Mutants of a minibinder against ribosomal protein bS6

The starting design was a 79-residue helical minibinder that the modelling could not place with confidence anywhere on its target, the small ribosomal subunit protein bS6 from Cyanophyceae. Every structure and binding outcome here came from prediction, and none was measured.

Target sequence: MPRAYETMLIVRPDLSDEPLEQLLSSQEAILRENGVTHVEITNRGKRRFAGFEMKKFKEGLYIQFNYEAEPNAVAAWEKNLRINESVLRHMTLRVG

Starting binder sequence: MKSKEELEKEIEEAKQKIKELHKVVPDSLKLGMMGAVEIILVSPPERNRLRVEEHTKDFPPEARKQFFKIGDARLELSQ

Predicted starting complex, target first:
């Protein structure tokens, strides 16, 4: 039974528009390959970290994904997120 | 009932305490604590309690306390 999830990505801030679009499209494609049919993507903008650094960056681009998926699709996507050099951090919350 | 200024002050004080605590936790937790602060601060306030419960469960109790203070204060500000 699919569940509602919210995944927040922190993306490196130095991507121009084209690499960023390619990154988001590729992540959406991974979700669709794993059976996800509807994905809402919200760009929450660039924000300076509150006195912290992630991989030497002092700010990050925050992208929110809302989707319904089987738990195994989430696990598969998170495996891909962990190896993506453009993704500084990801955190998934089941919201439904 | 706390004022907006009191709630904002509580958030800033909790952020500072997390910054100090992050210096003394094991290296394996430092990055996780930094990431949790940043994601909680950008998340919708109604999500904050769930995020704190899930994302900080491995942190020392003193750190978790500060994260709950942030989440609760942000939620109260949003109401």
């Amino acid at each position: 039974m699919p569940r509602a999830y919210e995944t927040m990505l922190i993306v490196r801030p130095d991507l121009s528009d084209e690499p960023l679009e390619q990154l988001l499209s590729s992540q959406e494609a991974i979700l669709r390959e794993n059976g996800v049919t509807h994905v809402e993507i919200t760009n929450r903008g660039k924000r300076r970290f509150a006195g912290f650094e992630m991989k030497k960056f002092k700010e990050g681009l925050y992208i929110q994904f809302n989707y319904e998926a089987e738990p195994n699709a989430v696990a598969a996507w998170e495996k891909n997120l962990r190896i993506n050099e453009s993704v500084l951090r990801h955190m998934t919350l089941r919201v439904g | 009932m706390k004022s907006k200024e009191e709630l904002e002050k509580e958030i800033e004080e909790a952020k500072q305490k997390i910054k100090e605590l992050h210096k003394v936790v094991p290296d394996s937790l430092k990055l996780g604590m930094m990431g949790a602060v940043e994601i909680i601060l950008v998340s919708p306030p109604e999500r904050n309690r769930l995020r704190v419960e899930e994302h900080t469960k491995d942190f020392p109790p003193e750190a978790r306390k500060q994260f709950f203070k942030i989440g609760d204060a942000r939620l109260e500000l949003s109401q």

All mutations were in the binder. Each mutant was made from, and compared with, the best design up to that point, called the parent sequence.

V37F changed a valine in helix 2, whose contacts could not be assigned in the unplaced starting design. The predicted effect on binding was a large improvement, and the mutant became the parent sequence. Phe37 packed against the target's Ala50 and Phe52. The larger aromatic side chain probably reached this target loop well enough to anchor the helix.

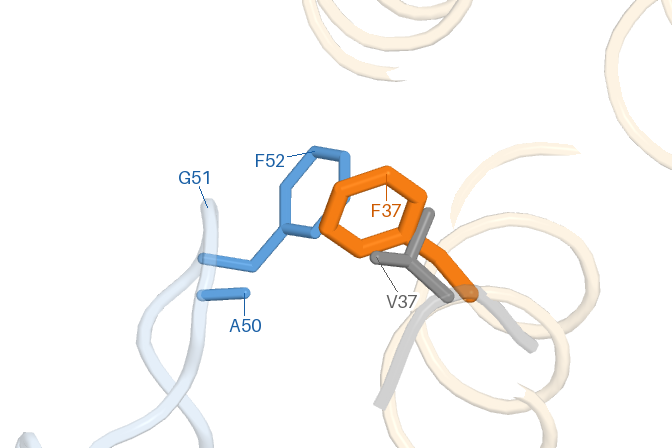
V37F with target Ala50, Gly51 and Phe52; close-ups show the old side chain in gray, the new one in orange and target residues in blue. Here and below, any dashes link polar atoms that lie close in one sampled model; the text goes by what most predictions agree on, which may be fewer bonds.

L50V shortened a helix 3 leucine that lay against the target's Leu93. Predicted affinity declined, and leucine was kept. Val50 still touched Leu93, but the binder's Arg47 lost contact with target Val95. Valine has less reach and suits a helix less well, which may have disturbed the packing nearby.

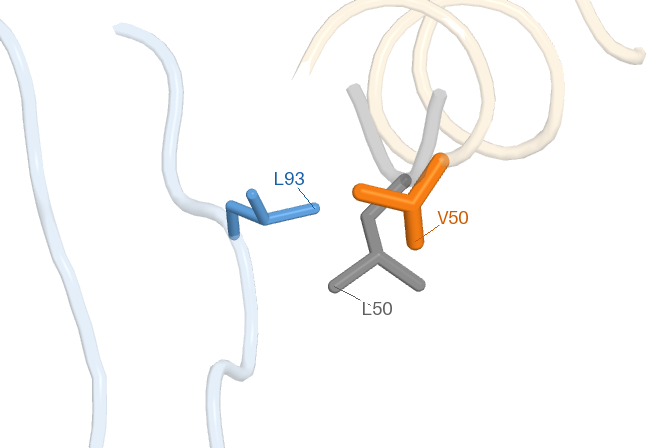
L50V with target Leu93.

I39L altered a helix 2 residue that rested on the target's Met8, Ile10 and Met91. Binding was expected to decrease relative to the parent sequence, which was retained. Leu39 met both methionines but not Ile10, and the binder's Ala36 came away from target Met91. Since the two side chains are isomers, the likely cause was shape, with leucine's branch fitting less well against the target's strands.

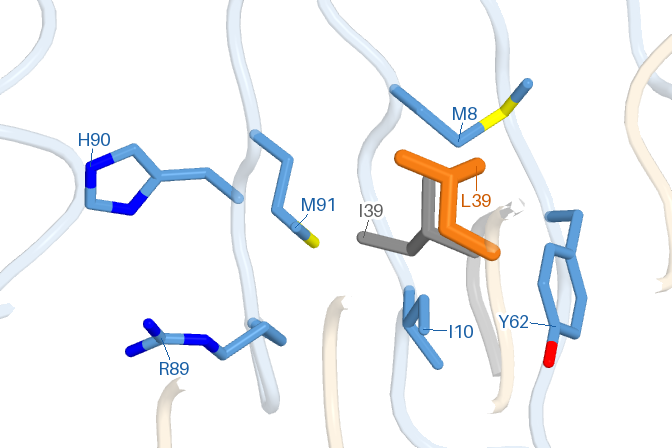
I39L with target Met8, Ile10, Tyr62, Arg89, His90 and Met91.

R47K replaced a loop arginine that formed a salt bridge with target Glu6 and touched target Val95. The computed outcome was a wash, and the parent sequence stood. Lys47 preserved the salt bridge without the Val95 contact, suggesting that this contact mattered little by itself.

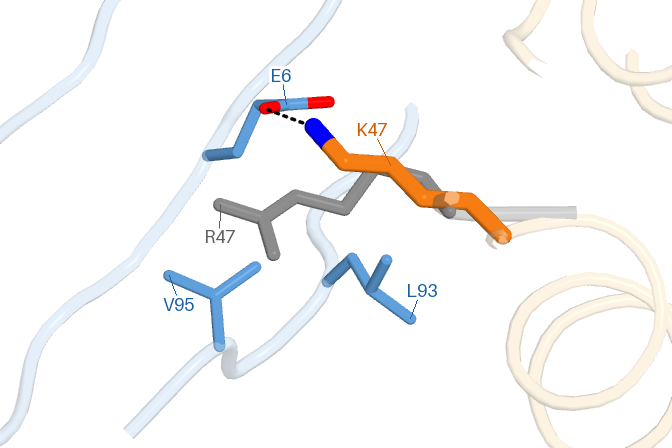
R47K with target Glu6, Leu93 and Val95.

S43L changed a loop serine that only grazed the target's Met8 and Arg44. The mutant was predicted to bind far less tightly and was dropped. Leu43 packed against Met8, and the binder's Glu38 gained a backbone hydrogen bond to target Tyr62, but binder Arg51 lost target Leu93. A bulky residue here may have pushed the neighbouring helices out of position.

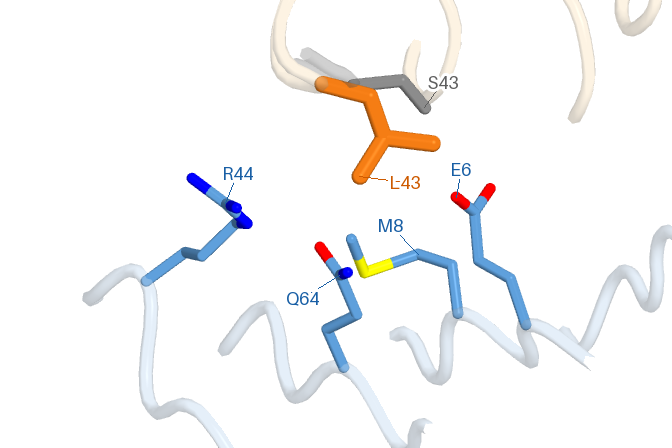
S43L with target Glu6, Met8, Arg44 and Gln64.

K19R and R47P came together. Lys19, in helix 1, had touched target Gly51, while Arg47 had engaged target Glu6 and Val95. The prediction was a probable wash, and neither mutation was kept. Arg19 stayed on Gly51 and hydrogen-bonded to the backbone of target Ala50, while Pro47 lay on target Leu93. The binder's Glu38 added a backbone hydrogen bond to target Tyr62, and its Pro44 reached target Gln64. Either the lost salt bridge was dispensable or these gains offset it.

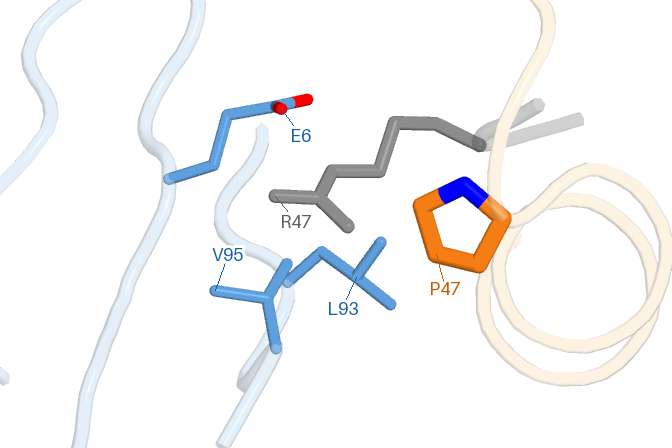
R47P with target Glu6, Leu93 and Val95.

A36R replaced a helix 2 alanine that sat against target Met91. Modelled affinity fell sharply, and the parent sequence was unchanged. The mutant could no longer be placed reliably. A long, charged side chain was probably hard to accommodate against the methionine, especially with the target's positive Arg89 nearby.

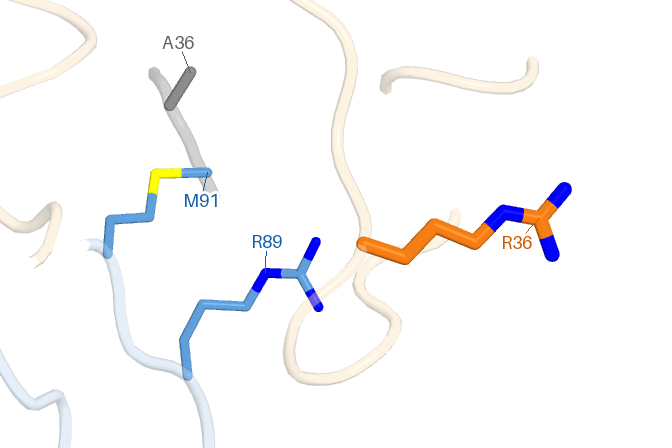
A36R, laid onto the parent's pose, with target Arg89 and Met91.

G35E added a side chain to helix 2 where glycine had only brushed the target's Met54, Arg89 and Met91. Binding was expected to decrease, so the mutation was not kept. Glu35 packed against Arg89 and formed a salt bridge with it. The binder's Val42 and Pro44 gained contacts with target Arg44 and Gln64 respectively, while its Ala36 lost Met91. Fitting a long, charged group into this space may have cost more than the salt bridge returned.

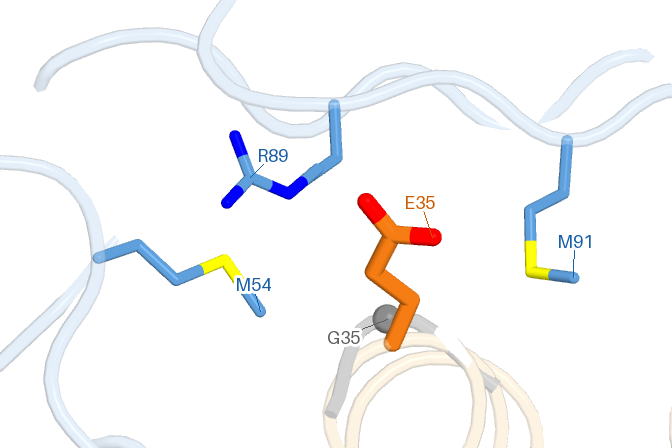
G35E with target Met54, Arg89 and Met91.

P44H and R47Y changed two loop residues, the proline resting on target Arg44 and the arginine that met target Glu6 and Val95. The computed outcome was a loss, and both were discarded. His44 found no stable partner, while Tyr47 lay on target Leu93 and Val95 with no salt bridge. Losing the proline's packing and rigidity could have hurt, but the two effects were not separated.

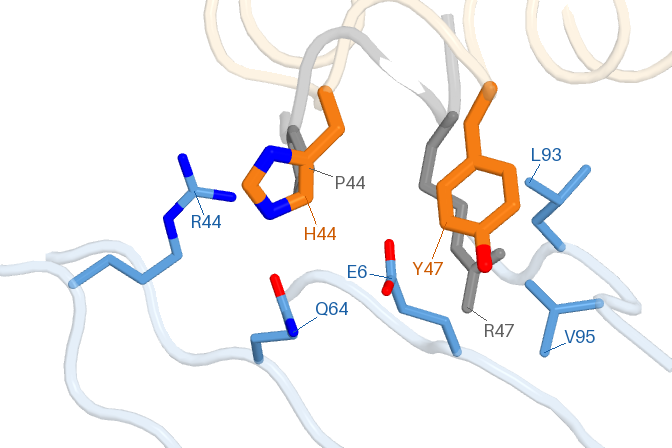
R47Y and P44H with target Glu6, Arg44, Gln64, Leu93 and Val95.

L31D was paired with E54L. Leu31, in helix 2, had made a backbone hydrogen bond to target Arg89, and Glu54, in helix 3, had lightly touched target Thr92 and Leu93. The mutant was predicted to bind far less tightly and was set aside. It had no dependable placement, so contacts could not explain the result or divide it between the mutations.

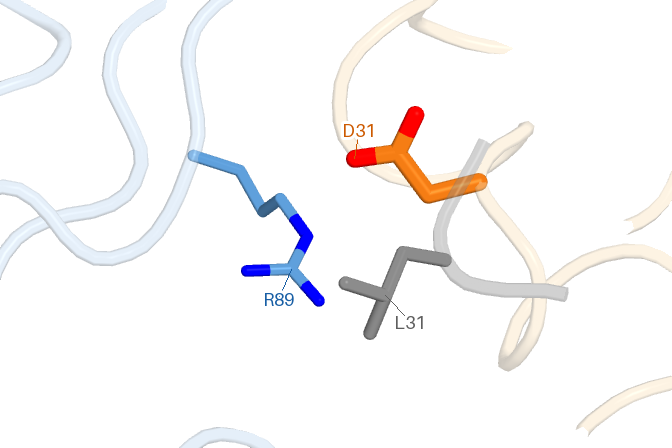
L31D with target Arg89.

G35T returned to the glycine lying close to target Met54, Arg89 and Met91. The prediction was a probable improvement, and this mutant became the parent sequence. Thr35 packed against Arg89 and hydrogen-bonded to it. The binder's Pro44 gained target Gln64, while its Ala36 loosened from Met91. Both shifts had also accompanied glutamate, so threonine's advantage probably lay in engaging the arginine with a compact, uncharged side chain.

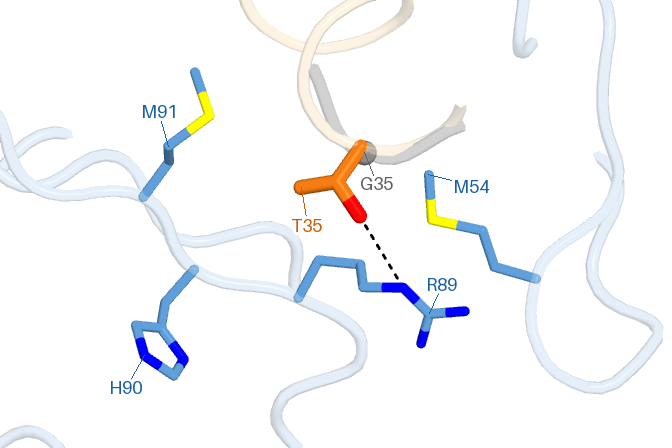
G35T with target Met54, Arg89, His90 and Met91.

E38I and V42W both fell in helix 2. Glu38 had packed among the target's Phe49, Ala50, Phe52 and Met54 and hydrogen-bonded to the backbone of Ala50, Gly51 and Phe52. Val42 had rested on target Arg47 and Tyr62. Predicted affinity dropped steeply, and neither mutation was kept. No reliable pose remained. Isoleucine could not supply the glutamate's hydrogen bonds, and tryptophan may also have been too large.

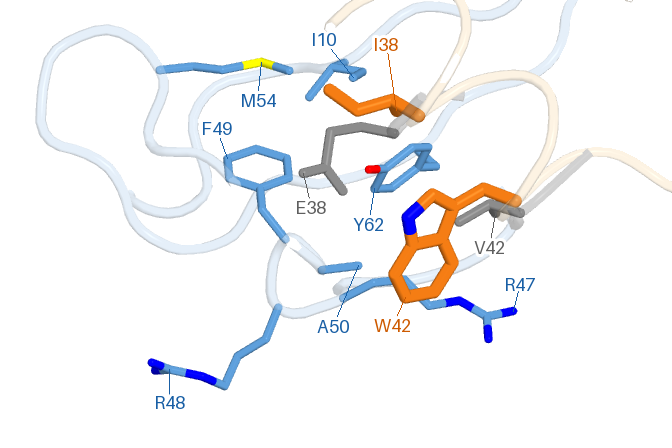
E38I and V42W, laid onto the parent's pose, with target Ile10, Arg47, Arg48, Phe49, Ala50, Met54 and Tyr62.

E38L changed only that glutamate, with its hydrogen bonds to the target loop. Binding was expected to decrease greatly, and Glu38 stayed. Again the binder could not be placed with confidence. The loop's backbone amides probably needed the carboxylate as an acceptor, a role that a hydrophobic side chain of similar size cannot fill.

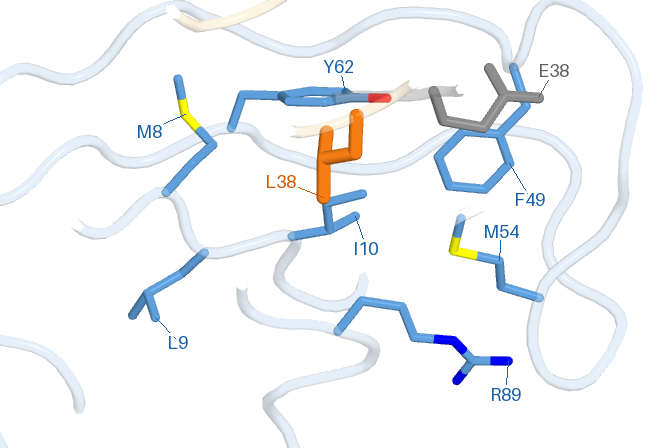
E38L, laid onto the parent's pose, with target Met8, Leu9, Ile10, Phe49, Met54, Tyr62 and Arg89.

A36L was combined with E54Q. By then Ala36 only skimmed target Met91, and Glu54 lay against target Leu93. The computed outcome was a gain, and both mutations entered the parent sequence. Leu36 packed onto Met91, while Gln54 kept Leu93 and hydrogen-bonded to the backbone of target Arg94. The binder's Lys19 gained a hydrogen bond to the backbone of target Ala50, and its Thr35 gained Met91 but lost the hydrogen bond to target Arg89. Better coverage of the methionine, the new backbone bonds, or both could have been responsible.

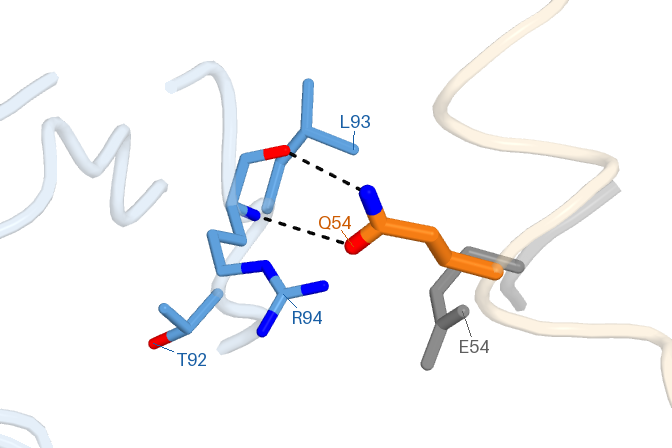
E54Q with target Thr92, Leu93 and Arg94.

G32T replaced a helix 2 glycine in marginal contact with target Met91. The mutant was predicted to bind about as tightly as the parent sequence and was not adopted. Thr32 also hardly reached Met91, suggesting a tolerant position at the edge of the interface.

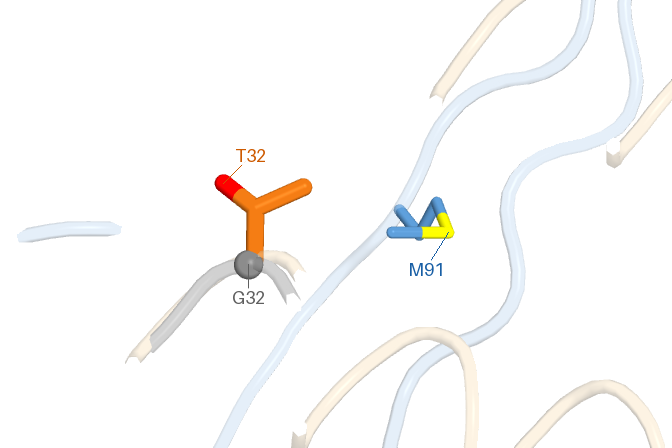
G32T with target Met91.

S43A removed the hydroxyl from the loop serine beside target Met8 and Arg44. The prediction was a probable wash, and serine was retained. Ala43 made the same faint contacts, although the binder's Val42 lost a backbone hydrogen bond to target Arg44. Set beside S43L, this implied that small size mattered more here than the hydroxyl.

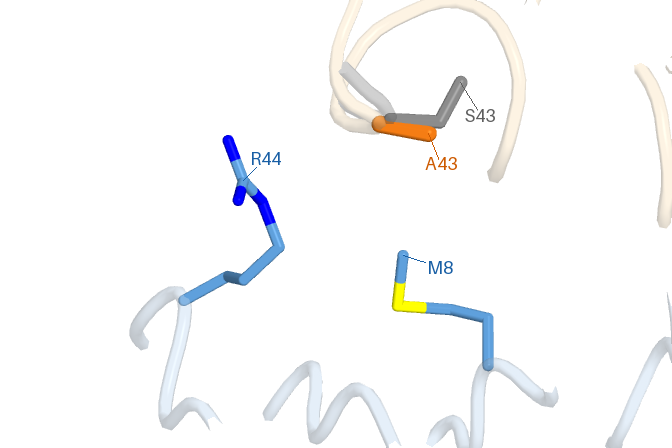
S43A with target Met8 and Arg44.

M34W and I39W put two tryptophans into helix 2, where Met34 had touched target Phe52 and Met54, and Ile39 target Met8, Ile10 and Met91. Modelled affinity declined greatly, and both were dropped. Trp34 added target Phe49. Trp39 kept its methionines, lost Ile10, reached target Thr92 and Leu93 and hydrogen-bonded to target Glu6. The binder's Glu38 gained packing and a hydrogen bond with target Tyr62 but lost its bonds to the backbone of target Gly51 and Phe52, and binder Lys19 left Gly51. The added bulk probably levered the glutamate partly out of its site.

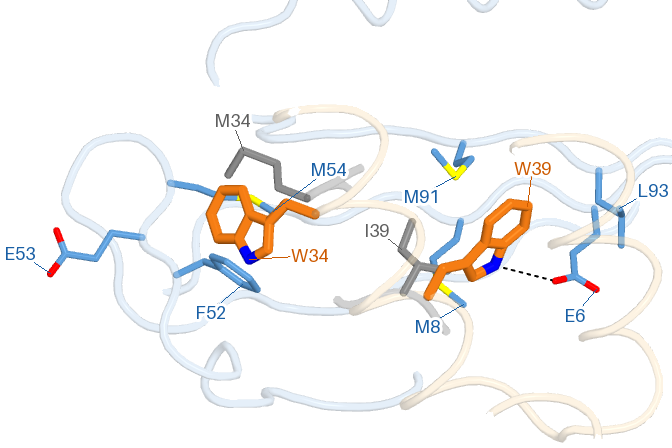
I39W and M34W with target Glu6, Met8, Phe52, Glu53, Met54, Met91 and Leu93.

E38I and L41T replaced the loop-binding glutamate and a helix 2 leucine that made a backbone hydrogen bond to target Arg47. Binding was expected to fall far below that of the parent sequence, which stood. Ile38 touched target Phe49, Phe52 and Tyr62 without hydrogen bonds, and Thr41 had no consistent partner. The binder's Arg51 gained target Met91, but its Lys19, Thr35 and Phe37 lost target Gly51, Met91 and Ala50 respectively. This fitted a need for glutamate at position 38, though L41T may have contributed.

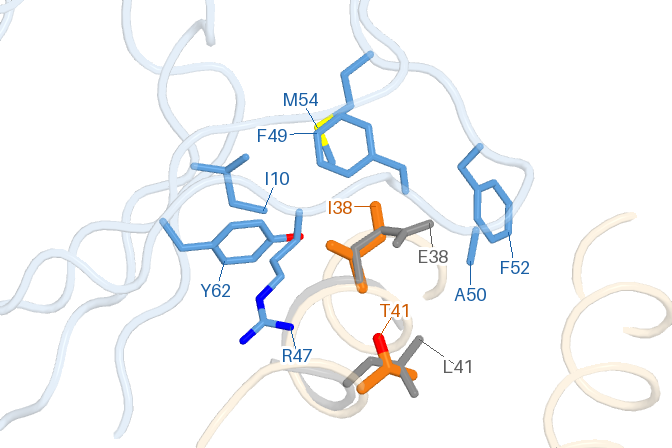
E38I and L41T with target Ile10, Arg47, Phe49, Ala50, Phe52, Met54 and Tyr62.

I39V trimmed the isoleucine over target Met8, Ile10 and Met91. The computed outcome was a wash, and isoleucine remained. Val39 held both methionines but not Ile10, and the binder's Thr35 regained its hydrogen bond to target Arg89. Leucine had also lost Ile10 and fared worse, so branching close to the backbone, which valine and isoleucine share, seemed more important than that contact.

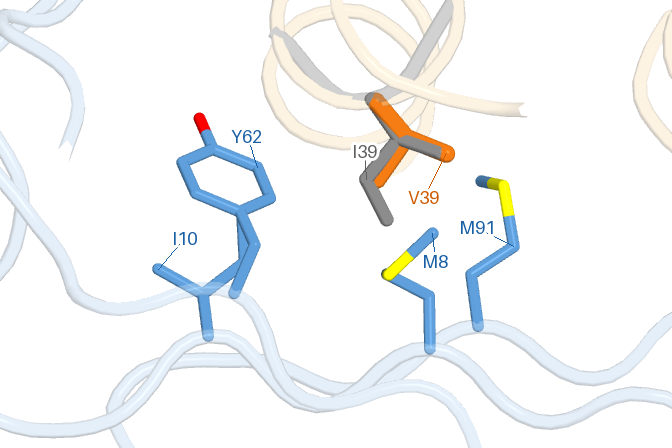
I39V with target Met8, Ile10, Tyr62 and Met91.

The best design overall carried G35T, A36L, V37F and E54Q. It was predicted to bind far better than the starting design, through a confidently modelled interface.

Final binder sequence: MKSKEELEKEIEEAKQKIKELHKVVPDSLKLGMMTLFEIILVSPPERNRLRVEQHTKDFPPEARKQFFKIGDARLELSQ

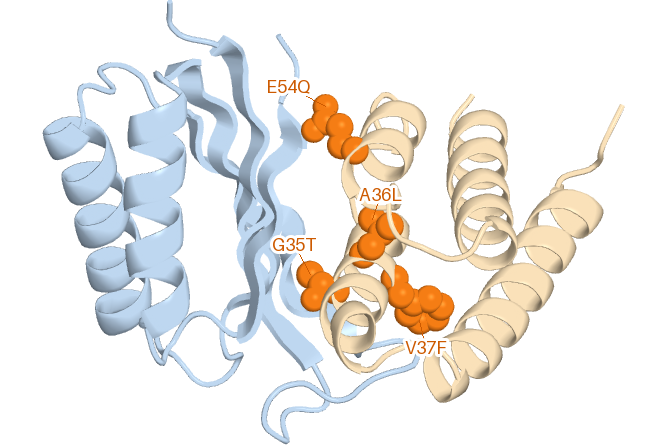
The whole final complex, with the target pale blue, the binder pale orange and the side chains that differ from the start as orange spheres.

The predictions favored a binder whose helix 2 engaged both the target's strands and its loop from Phe49 to Met54. At the loop, they favored a glutamate at binder position 38 to hydrogen-bond to the backbone and a phenylalanine at 37 to cover target Ala50 and Phe52, with the binder's Lys19, His22 and Met34 alongside. Over the strands, they favored isoleucine or valine at 39, a compact threonine at 35 beside target Arg89, and a small serine or alanine at 43. Leucine at 36 and glutamine at 54 were favored as a pair. In helix 3, Leu50, Arg51, Gln54 and His55 lined the target's strand from Met91 to Arg94, with Arg51 also pairing with target Glu6. Binder positions 32 and 47 tolerated some change.

The predictions disfavored hydrophobic replacements for the binder's Glu38, arginine at 36, glutamate at 35, leucine at 39 or 43, valine at 50, and tryptophans at 34 and 39 together. Several of these made new contacts yet were predicted to bind less well, which suggested that side chains should be sized to their sites and should leave the hydrogen bonds to the target loop intact.